The target is a nucleotidyltransferase substrate binding protein of the HI0074 family, from Bacteria.

Target sequence: MELDFSSLQSAIAQLEKSLKFATSEMAQQDEELFDQLRNSVIQCFEFTYELSHKMLKRYLKETSASVDAAEFDSFADLIRTGNQHGLLRSDWSRWKVYRQARNDSSHTYDKSKAEAVYRLAPDFLEEAAYLFQQLSSKC
Starting binder sequence: NKKKFTDKELKKLIKAIKKLVKSGSSGETINKAIIIMMNAEEDGEPFEDAKKKIEELIKERKKKQ

In silico complex, binder last:
Amino acid sequence: MELDFSSLQSAIAQLEKSLKFATSEMAQQDEELFDQLRNSVIQCFEFTYELSHKMLKRYLKETSASVDAAEFDSFADLIRTGNQHGLLRSDWSRWKVYRQARNDSSHTYDKSKAEAVYRLAPDFLEEAAYLFQQLSSKC
Amino acid sequence: NKKKFTDKELKKLIKAIKKLVKSGSSGETINKAIIIMMNAEEDGEPFEDAKKKIEELIKERKKKQ
Repeated sequence: MELDFSSLQSAIAQLEKSLKFATSEMAQQDEELFDQLRNSVIQCFEFTYELSHKMLKRYLKETSASVDAAEFDSFADLIRTGNQHGLLRSDWSRWKVYRQARNDSSHTYDKSKAEAVYRLAPDFLEEAAYLFQQLSSKC
Repeated sequence: NKKKFTDKELKKLIKAIKKLVKSGSSGETINKAIIIMMNAEEDGEPFEDAKKKIEELIKERKKKQ
């Protein structure tokens, strides 16, 4: 079966663009604009995280001999297996941080949570790009 | 070589985005306008085409009210 990861690739590209604009001199000179660009980064992070999680789970299910879908319902088991397959750059402790950031991304009205998610977005961009490269090379 | 928007052109697009914010547009609509601006700048889309796309979002908002 052919696996298509183009949606993840598109999400990664959009996250990268959003970070470029949010860190630009234009954003530095206009706090109102920066607030909107930061929210855009957070939304792009959310999409990229969801697609990363979905594509990782889909790949492992399609390439696994196991038919037990519950094997990948645990987030810890999903990340452990992803690392065993060489698909992930970071370990479980880092992925717990990303999961918390995903949960916080729906609370952008909370400035502290919004800033925390925004600060993690560049690191997650590298993680998602690594995952996409690994998924693409194995298919 | 891709052409970048002038400062004046960027300020006009930003003003249109801020108009969406002040009109009470959803975060999704505001993000669509931001994505239009970002993609047009990166892909070298003419300023007038990007402006039209953002103005269409503003018009769609008014028609639904």

Every structure and every verdict on binding here is a computed prediction drawn from a modelled interface, not a laboratory measurement.

I'm planning to introduce I14Q and K18E together into the starting design, which serves as the first baseline. What happens to binding? It is predicted to decrease, so the baseline stays as it is. Both positions lie on the binder's first helix. Ile14 packs against the target's Met26 and Leu33; Gln14 touches Phe21 and Met26 instead. Lys18 forms a salt bridge with the target's Asp30 and lies against Glu32, whereas Glu18 only grazes Met26. Binder Glu41 gains a salt bridge with target Lys17, but Val21 loses its contact with Gln36. A likely reason is charge: an acid at 18 cannot pair with the acidic Asp30 as lysine does.

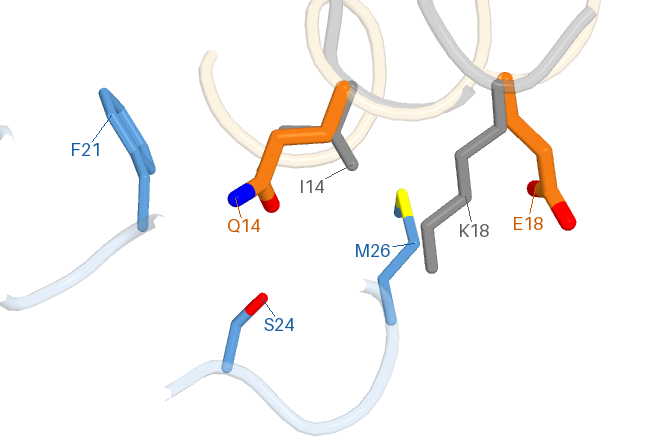
I14Q and K18E beside target residues Phe21, Ser24 and Met26, with the old side chains in gray, the new ones in orange and the target's residues in blue. Here and below, any dashes link polar atoms that lie close in one sampled model; the discussion ignores those that don't recur across predictions.

True or false: K18M and I34V make the starting design a weaker binder of the target. True; it is predicted to become far weaker, and the baseline is kept. Lys18 again gives up its salt bridge with Asp30 and its contact with Glu32. On the second helix, Ile34 packs against the target's Gln36, Leu37 and Ser40, and valine is a smaller version of the same kind of side chain. The model finds no reliable placement for the variant, so its new contacts can't be read. Methionine carries no charge to offer Asp30, which probably contributes, though the trial can't separate the two mutations.

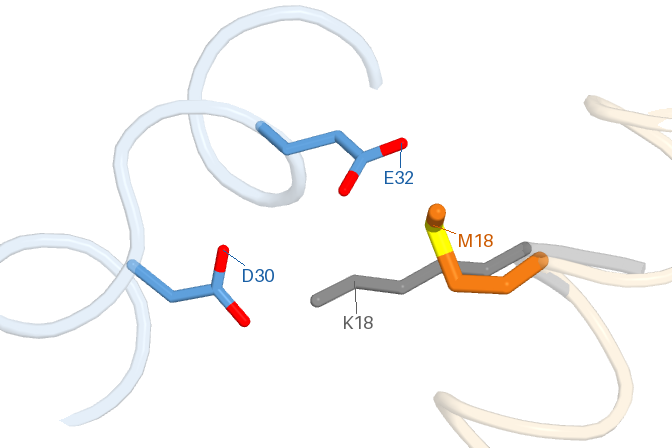
K18M beside target residues Asp30 and Glu32.

For my report I need a short answer, if you would be so kind: what is the expected effect of V21H and E42D on binding? They are expected to diminish it greatly, and the baseline doesn't change. Val21, on the first helix, packs against the target's Gln36; Glu42, near the end of the second, lies against Lys17. Aspartate keeps the negative charge of glutamate on a shorter side chain, while histidine replaces a small greasy side chain with a larger, more polar one. That second change may be the more disruptive, but the variant has no trustworthy pose to confirm it.

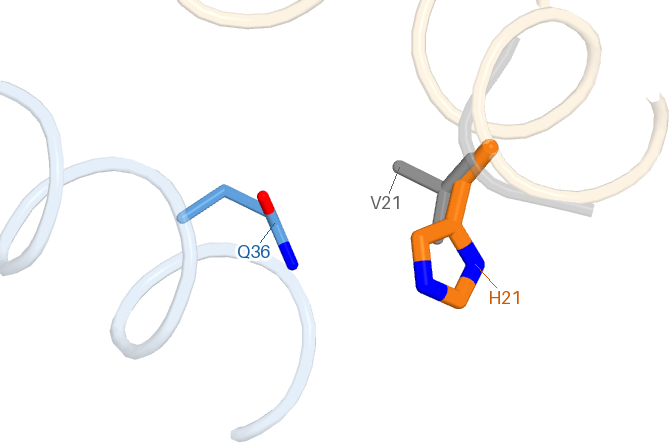
V21H beside target residue Gln36.

Tag the variant carrying G27S and E42N with one of: better, worse, tie. Better, by prediction, so it becomes the new baseline. Residue 27, on the second helix, makes only slight contact either way, with target Gln43 as glycine and with Gln36 as serine. At 42, glutamate's packing against Lys17 gives way to a hydrogen bond from asparagine to the same lysine. Elsewhere, binder Leu10 now packs against Phe21, Met38 against Cys44 and Glu41 against Lys17. Asparagine is polar enough to suit Lys17 without a charge, but the gain belongs to the pair and can't be credited to either mutation.

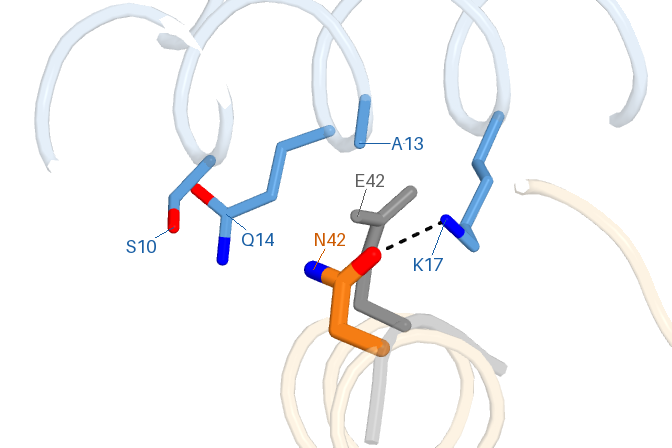
E42N beside target residues Ser10, Ala13, Gln14 and Lys17.

Determine whether the variant with V21L and N39I retains, exceeds or falls short of the binding of the baseline. It is predicted to fall far short, and the baseline stands. In this baseline Val21 packs against the target's Glu32 and Leu33, and Asn39, on the second helix, hydrogen-bonds to Gln14. Leucine is bulkier than valine, and isoleucine can't make a side-chain hydrogen bond at all. Losing that polar partner for Gln14 is a plausible cause, but the model gives no dependable pose in which to check it.

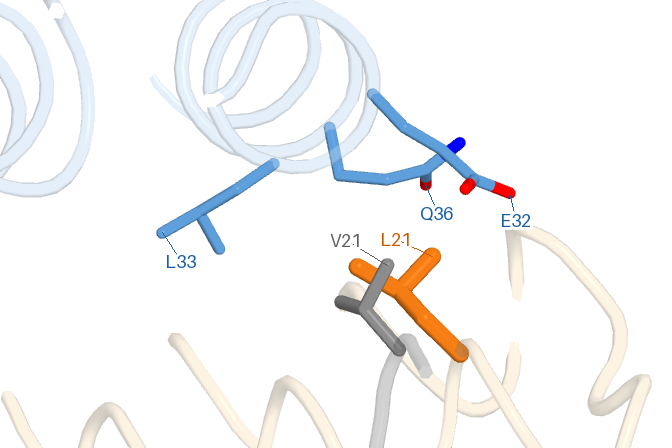
V21L beside target residues Glu32, Leu33 and Gln36.

True or false: with K22S and S27A, the binder no longer binds the target as well as the baseline. True; it is predicted to bind less well, so neither mutation is kept. Lys22, on the first helix, forms salt bridges with the target's Asp30 and Glu32, and Ser22 has no lasting contact with the target. Ser27 only brushes Gln36, and Ala27 loses even that. The missing positive charge opposite two acids is the likelier explanation.

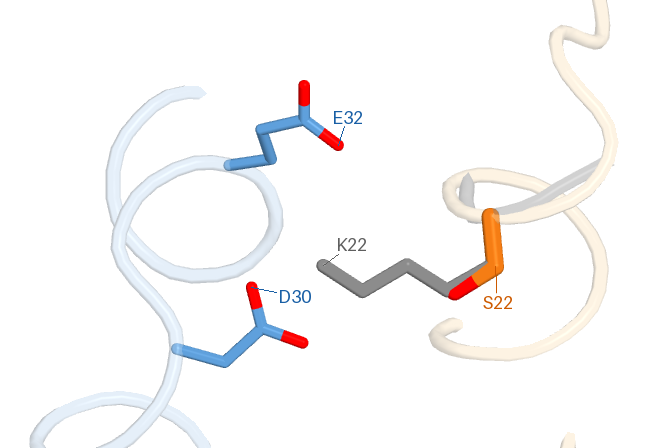
K22S beside target residues Asp30 and Glu32.

I'm planning to introduce K18A and K22R into the same baseline. What happens to binding? It is predicted to decrease, and the baseline holds. Lys18 here packs against the target's Met26 and Leu33 as well as pairing with Asp30; Ala18 keeps only Leu33. Arg22 retains the positive charge, yet it merely skims Asp30, where Lys22 has salt bridges with both Asp30 and Glu32. The variant therefore loses charge pairing at both positions, which probably weakens it.

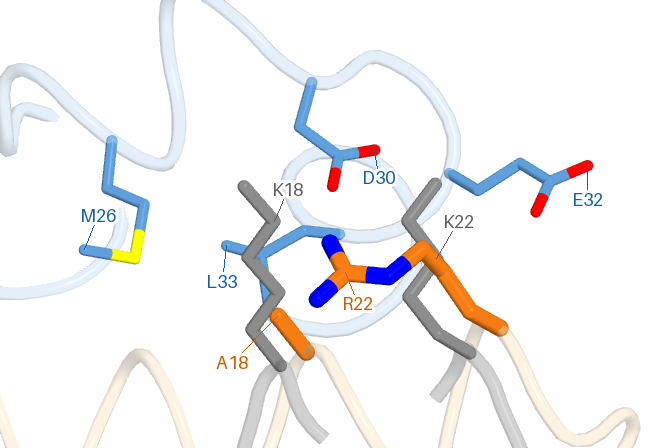
K18A and K22R beside target residues Met26, Asp30, Glu32 and Leu33.

True or false: I30M and N39M make the binder a weaker binder of the target. True; it is predicted to become far weaker, and the baseline is unchanged. Both residues are on the second helix, where Ile30 packs against the target's Gln36 and Asn39 hydrogen-bonds to Gln14. Methionine at 30 is still greasy, but at 39 it removes the polar group that Gln14 was using. That may be part of the cost, although the variant's pose is too uncertain to show what replaces either contact.

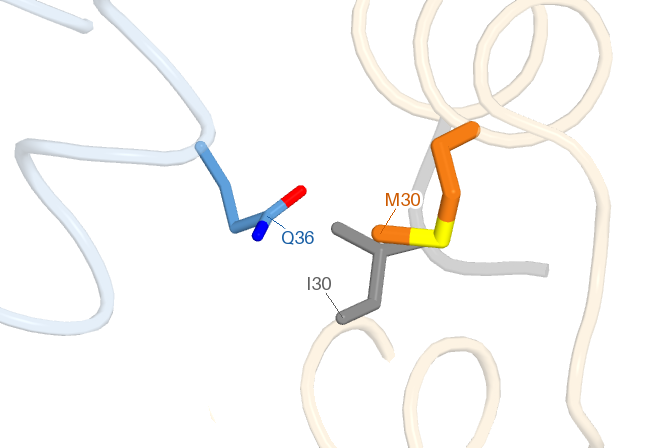
I30M beside target residue Gln36.

For my report I need a short answer, if you would be so kind: what is the expected effect of K3R and N31A on binding? They are expected to diminish it, and the baseline remains. Residue 3 sits in a loop, away from the target both before and after. Asn31, on the second helix, lightly touches Gln43, and Ala31 doesn't reach the target. Alanine's lack of a polar group may matter, but so slight a lost contact explains little.

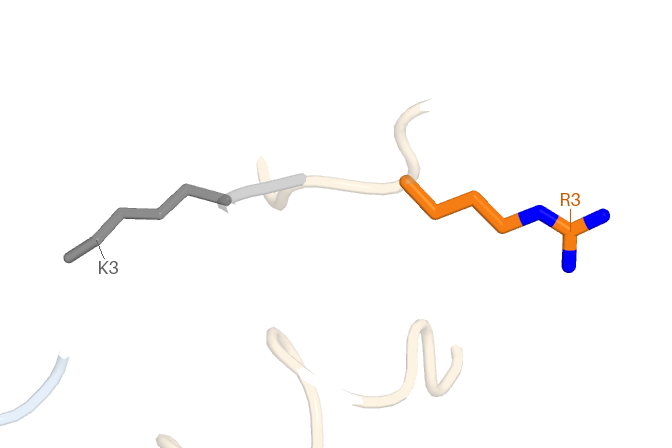
K3R, with no target residue close enough to be drawn.

Tag the variant carrying K11R and N31E with one of: better, worse, tie. Worse, and by a wide margin in the prediction, so the baseline is retained. On the first helix, residue 11 just touches the target's Met26 as lysine or as arginine. Glu31 actually gains a hydrogen bond to Gln43, where Asn31 had only a light touch. The contacts don't explain this result; an added hydrogen bond is no guarantee of a better prediction.

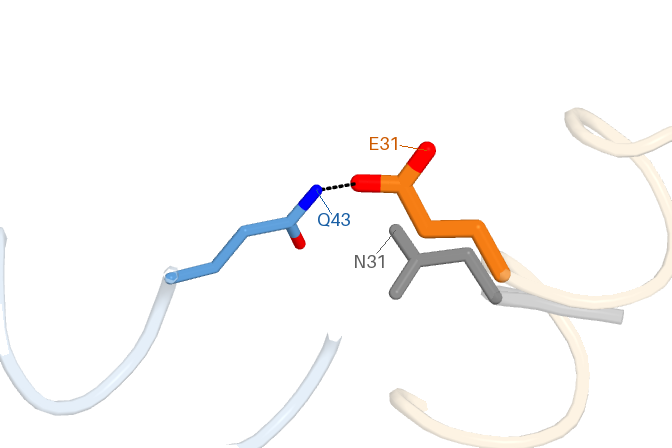
N31E beside target residue Gln43.

Determine whether the variant with L10E and N31Q retains, exceeds or falls short of the binding of the baseline. It is predicted to exceed it, and it becomes the new baseline. Leu10, on the first helix, packs against the target's Lys20 and Phe21; Glu10 stays against Lys20 and adds a salt bridge with it. Gln31 makes hydrogen bonds to Gln36, including one to its backbone, in place of Asn31's faint contact with Gln43. Binder Ser27 also gains a hydrogen bond to Gln36. Opposite charges at 10 and the longer amide at 31 both fit the improvement, but their shares can't be told apart.

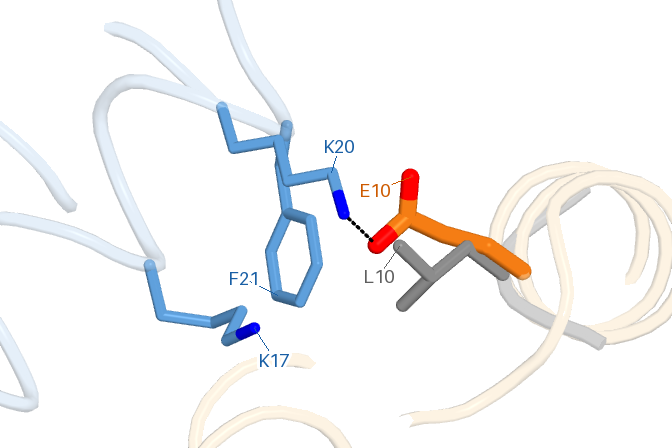
L10E beside target residues Lys17, Lys20 and Phe21.

True or false: with K18F and S27T, the binder no longer binds the target as well as the baseline. True; it is predicted to bind less well, and the baseline is kept. Phe18 packs against the target's Asp30 and Leu33, but gives up Met26 and the salt bridge with Asp30. Thr27 keeps serine's hydrogen bond to Gln36. An uncharged ring beside an acid is probably a poor exchange for a lysine.

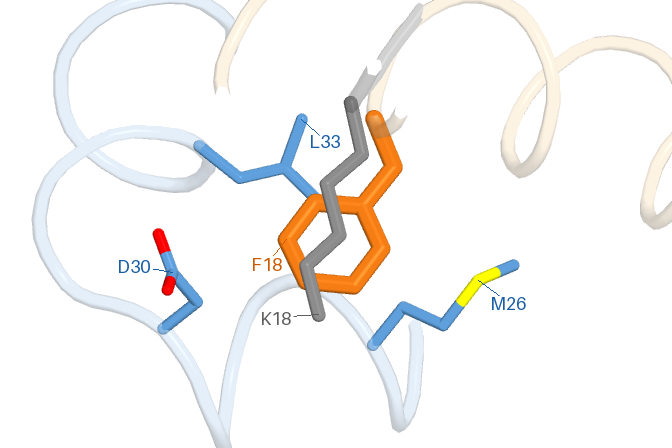
K18F beside target residues Met26, Asp30 and Leu33.

I'm planning to introduce K18E and Q31G. What happens to binding? It is predicted to decrease sharply, and the baseline stays put. Glu18 places a negative charge close to the target's Asp30, in place of lysine's salt bridge and its packing against Met26 and Leu33. Gly31 has no side chain to replace glutamine's hydrogen bonds to Gln36, and nearby Lys22 loses its salt bridge with Glu32. Repulsion between like charges is a likely part of the damage.

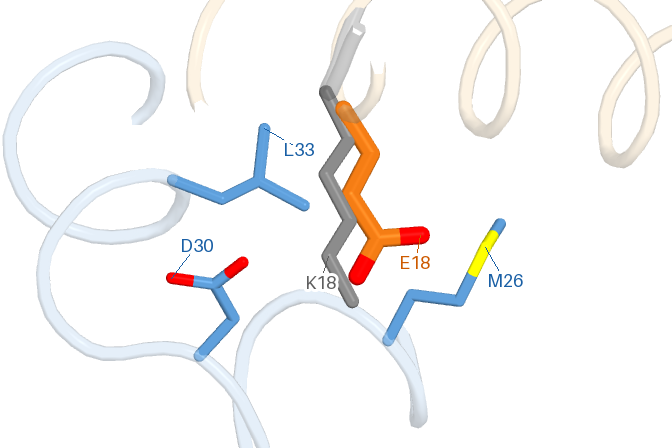
K18E beside target residues Met26, Asp30 and Leu33.

True or false: V21T and E41K make the binder a weaker binder of the target. True; it is predicted to become far weaker, and the baseline survives. Val21 packs against the target's Glu32 and Leu33, and threonine is more polar. Glu41, on the second helix, forms a salt bridge with Lys17, so E41K sets a positive charge in a place that had paired with one. That reversal probably hurts, though no reliable pose emerges to show the new contacts.

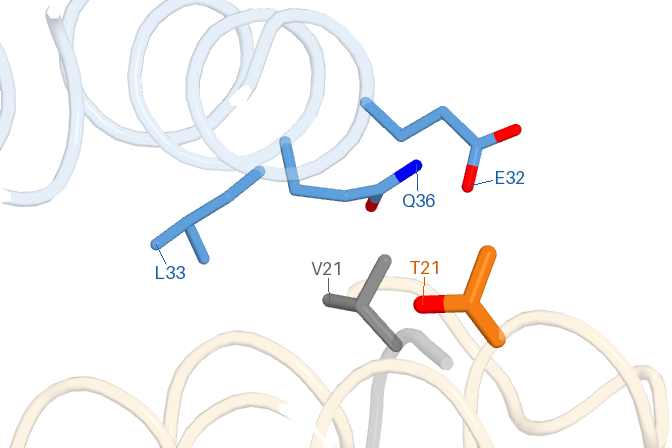
V21T beside target residues Glu32, Leu33 and Gln36.

For my report I need a short answer, if you would be so kind: what is the expected effect of I14L and I35Q on binding? They are expected to enhance it, and the variant becomes the baseline. Leu14 keeps isoleucine's packing against the target's Phe21 and Met26 and adds Leu37. On the second helix, Ile35 has no lasting contact with the target, while Gln35 hydrogen-bonds to Gln14. A greasy side chain among greasy neighbours and a polar one beside a glutamine are both sensible matches, but the trial doesn't divide the credit.

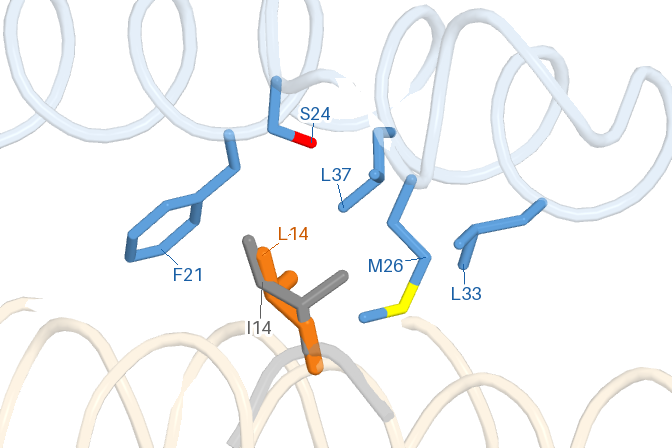
I14L beside target residues Phe21, Ser24, Met26, Leu33 and Leu37.

Tag the variant carrying I30Y and N42R with one of: better, worse, tie. Worse, and far so in the prediction; the baseline stays. Tyr30 still packs against the target's Gln36, as Ile30 does, and residue 42 makes only faint contacts either way. The losses are nearby: Ser27's hydrogen bond to Gln36, Gln31's to the backbone of Gln36, and Met38's packing against Phe21. Tyrosine's extra bulk may disturb its neighbours, but that is only an inference.

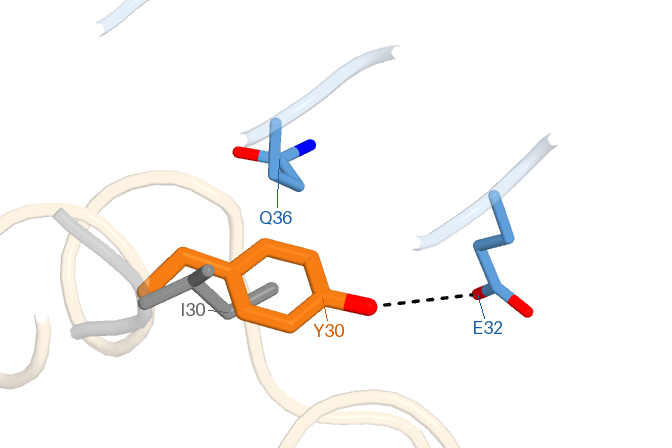
I30Y beside target residues Glu32 and Gln36.

The best design is therefore the one reached with I14L and I35Q, which is predicted to bind far better than the start. It also carries L10E, G27S, N31Q and E42N.

Final binder sequence: NKKKFTDKEEKKLLKAIKKLVKSGSSSETIQKAIQIMMNAENDGEPFEDAKKKIEELIKERKKKQ

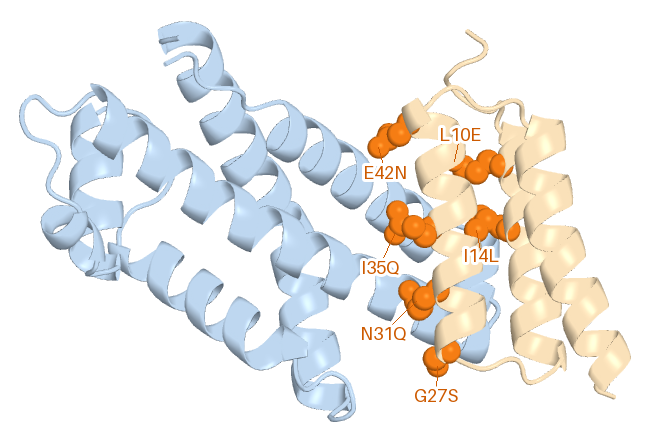
The whole final complex, with the target in pale blue, the binder in pale orange and the side chains that differ from the start as orange spheres.

What does this target want from a binder? The predictions favor matching its charges first. Lysines at 18 and 22 face the acidic Asp30 and Glu32, and every substitution tried at either position sits in a losing pair, even arginine at 22. Glutamates at 10 and 41 suit the basic Lys20 and Lys17. Greasy side chains belong at 14, against Phe21, Met26 and Leu37, and at 21 and 30, where valine and isoleucine outlast all replacements tried. Polar side chains serve the glutamines: Asn39 and Gln35 for Gln14, Ser27 and Gln31 for Gln36. What to avoid is an acid at 18, a greasy residue at 39, and alanine, glycine or glutamate at 31. Because the mutations always came in pairs, each of these remains a well-supported suspicion rather than an isolated effect.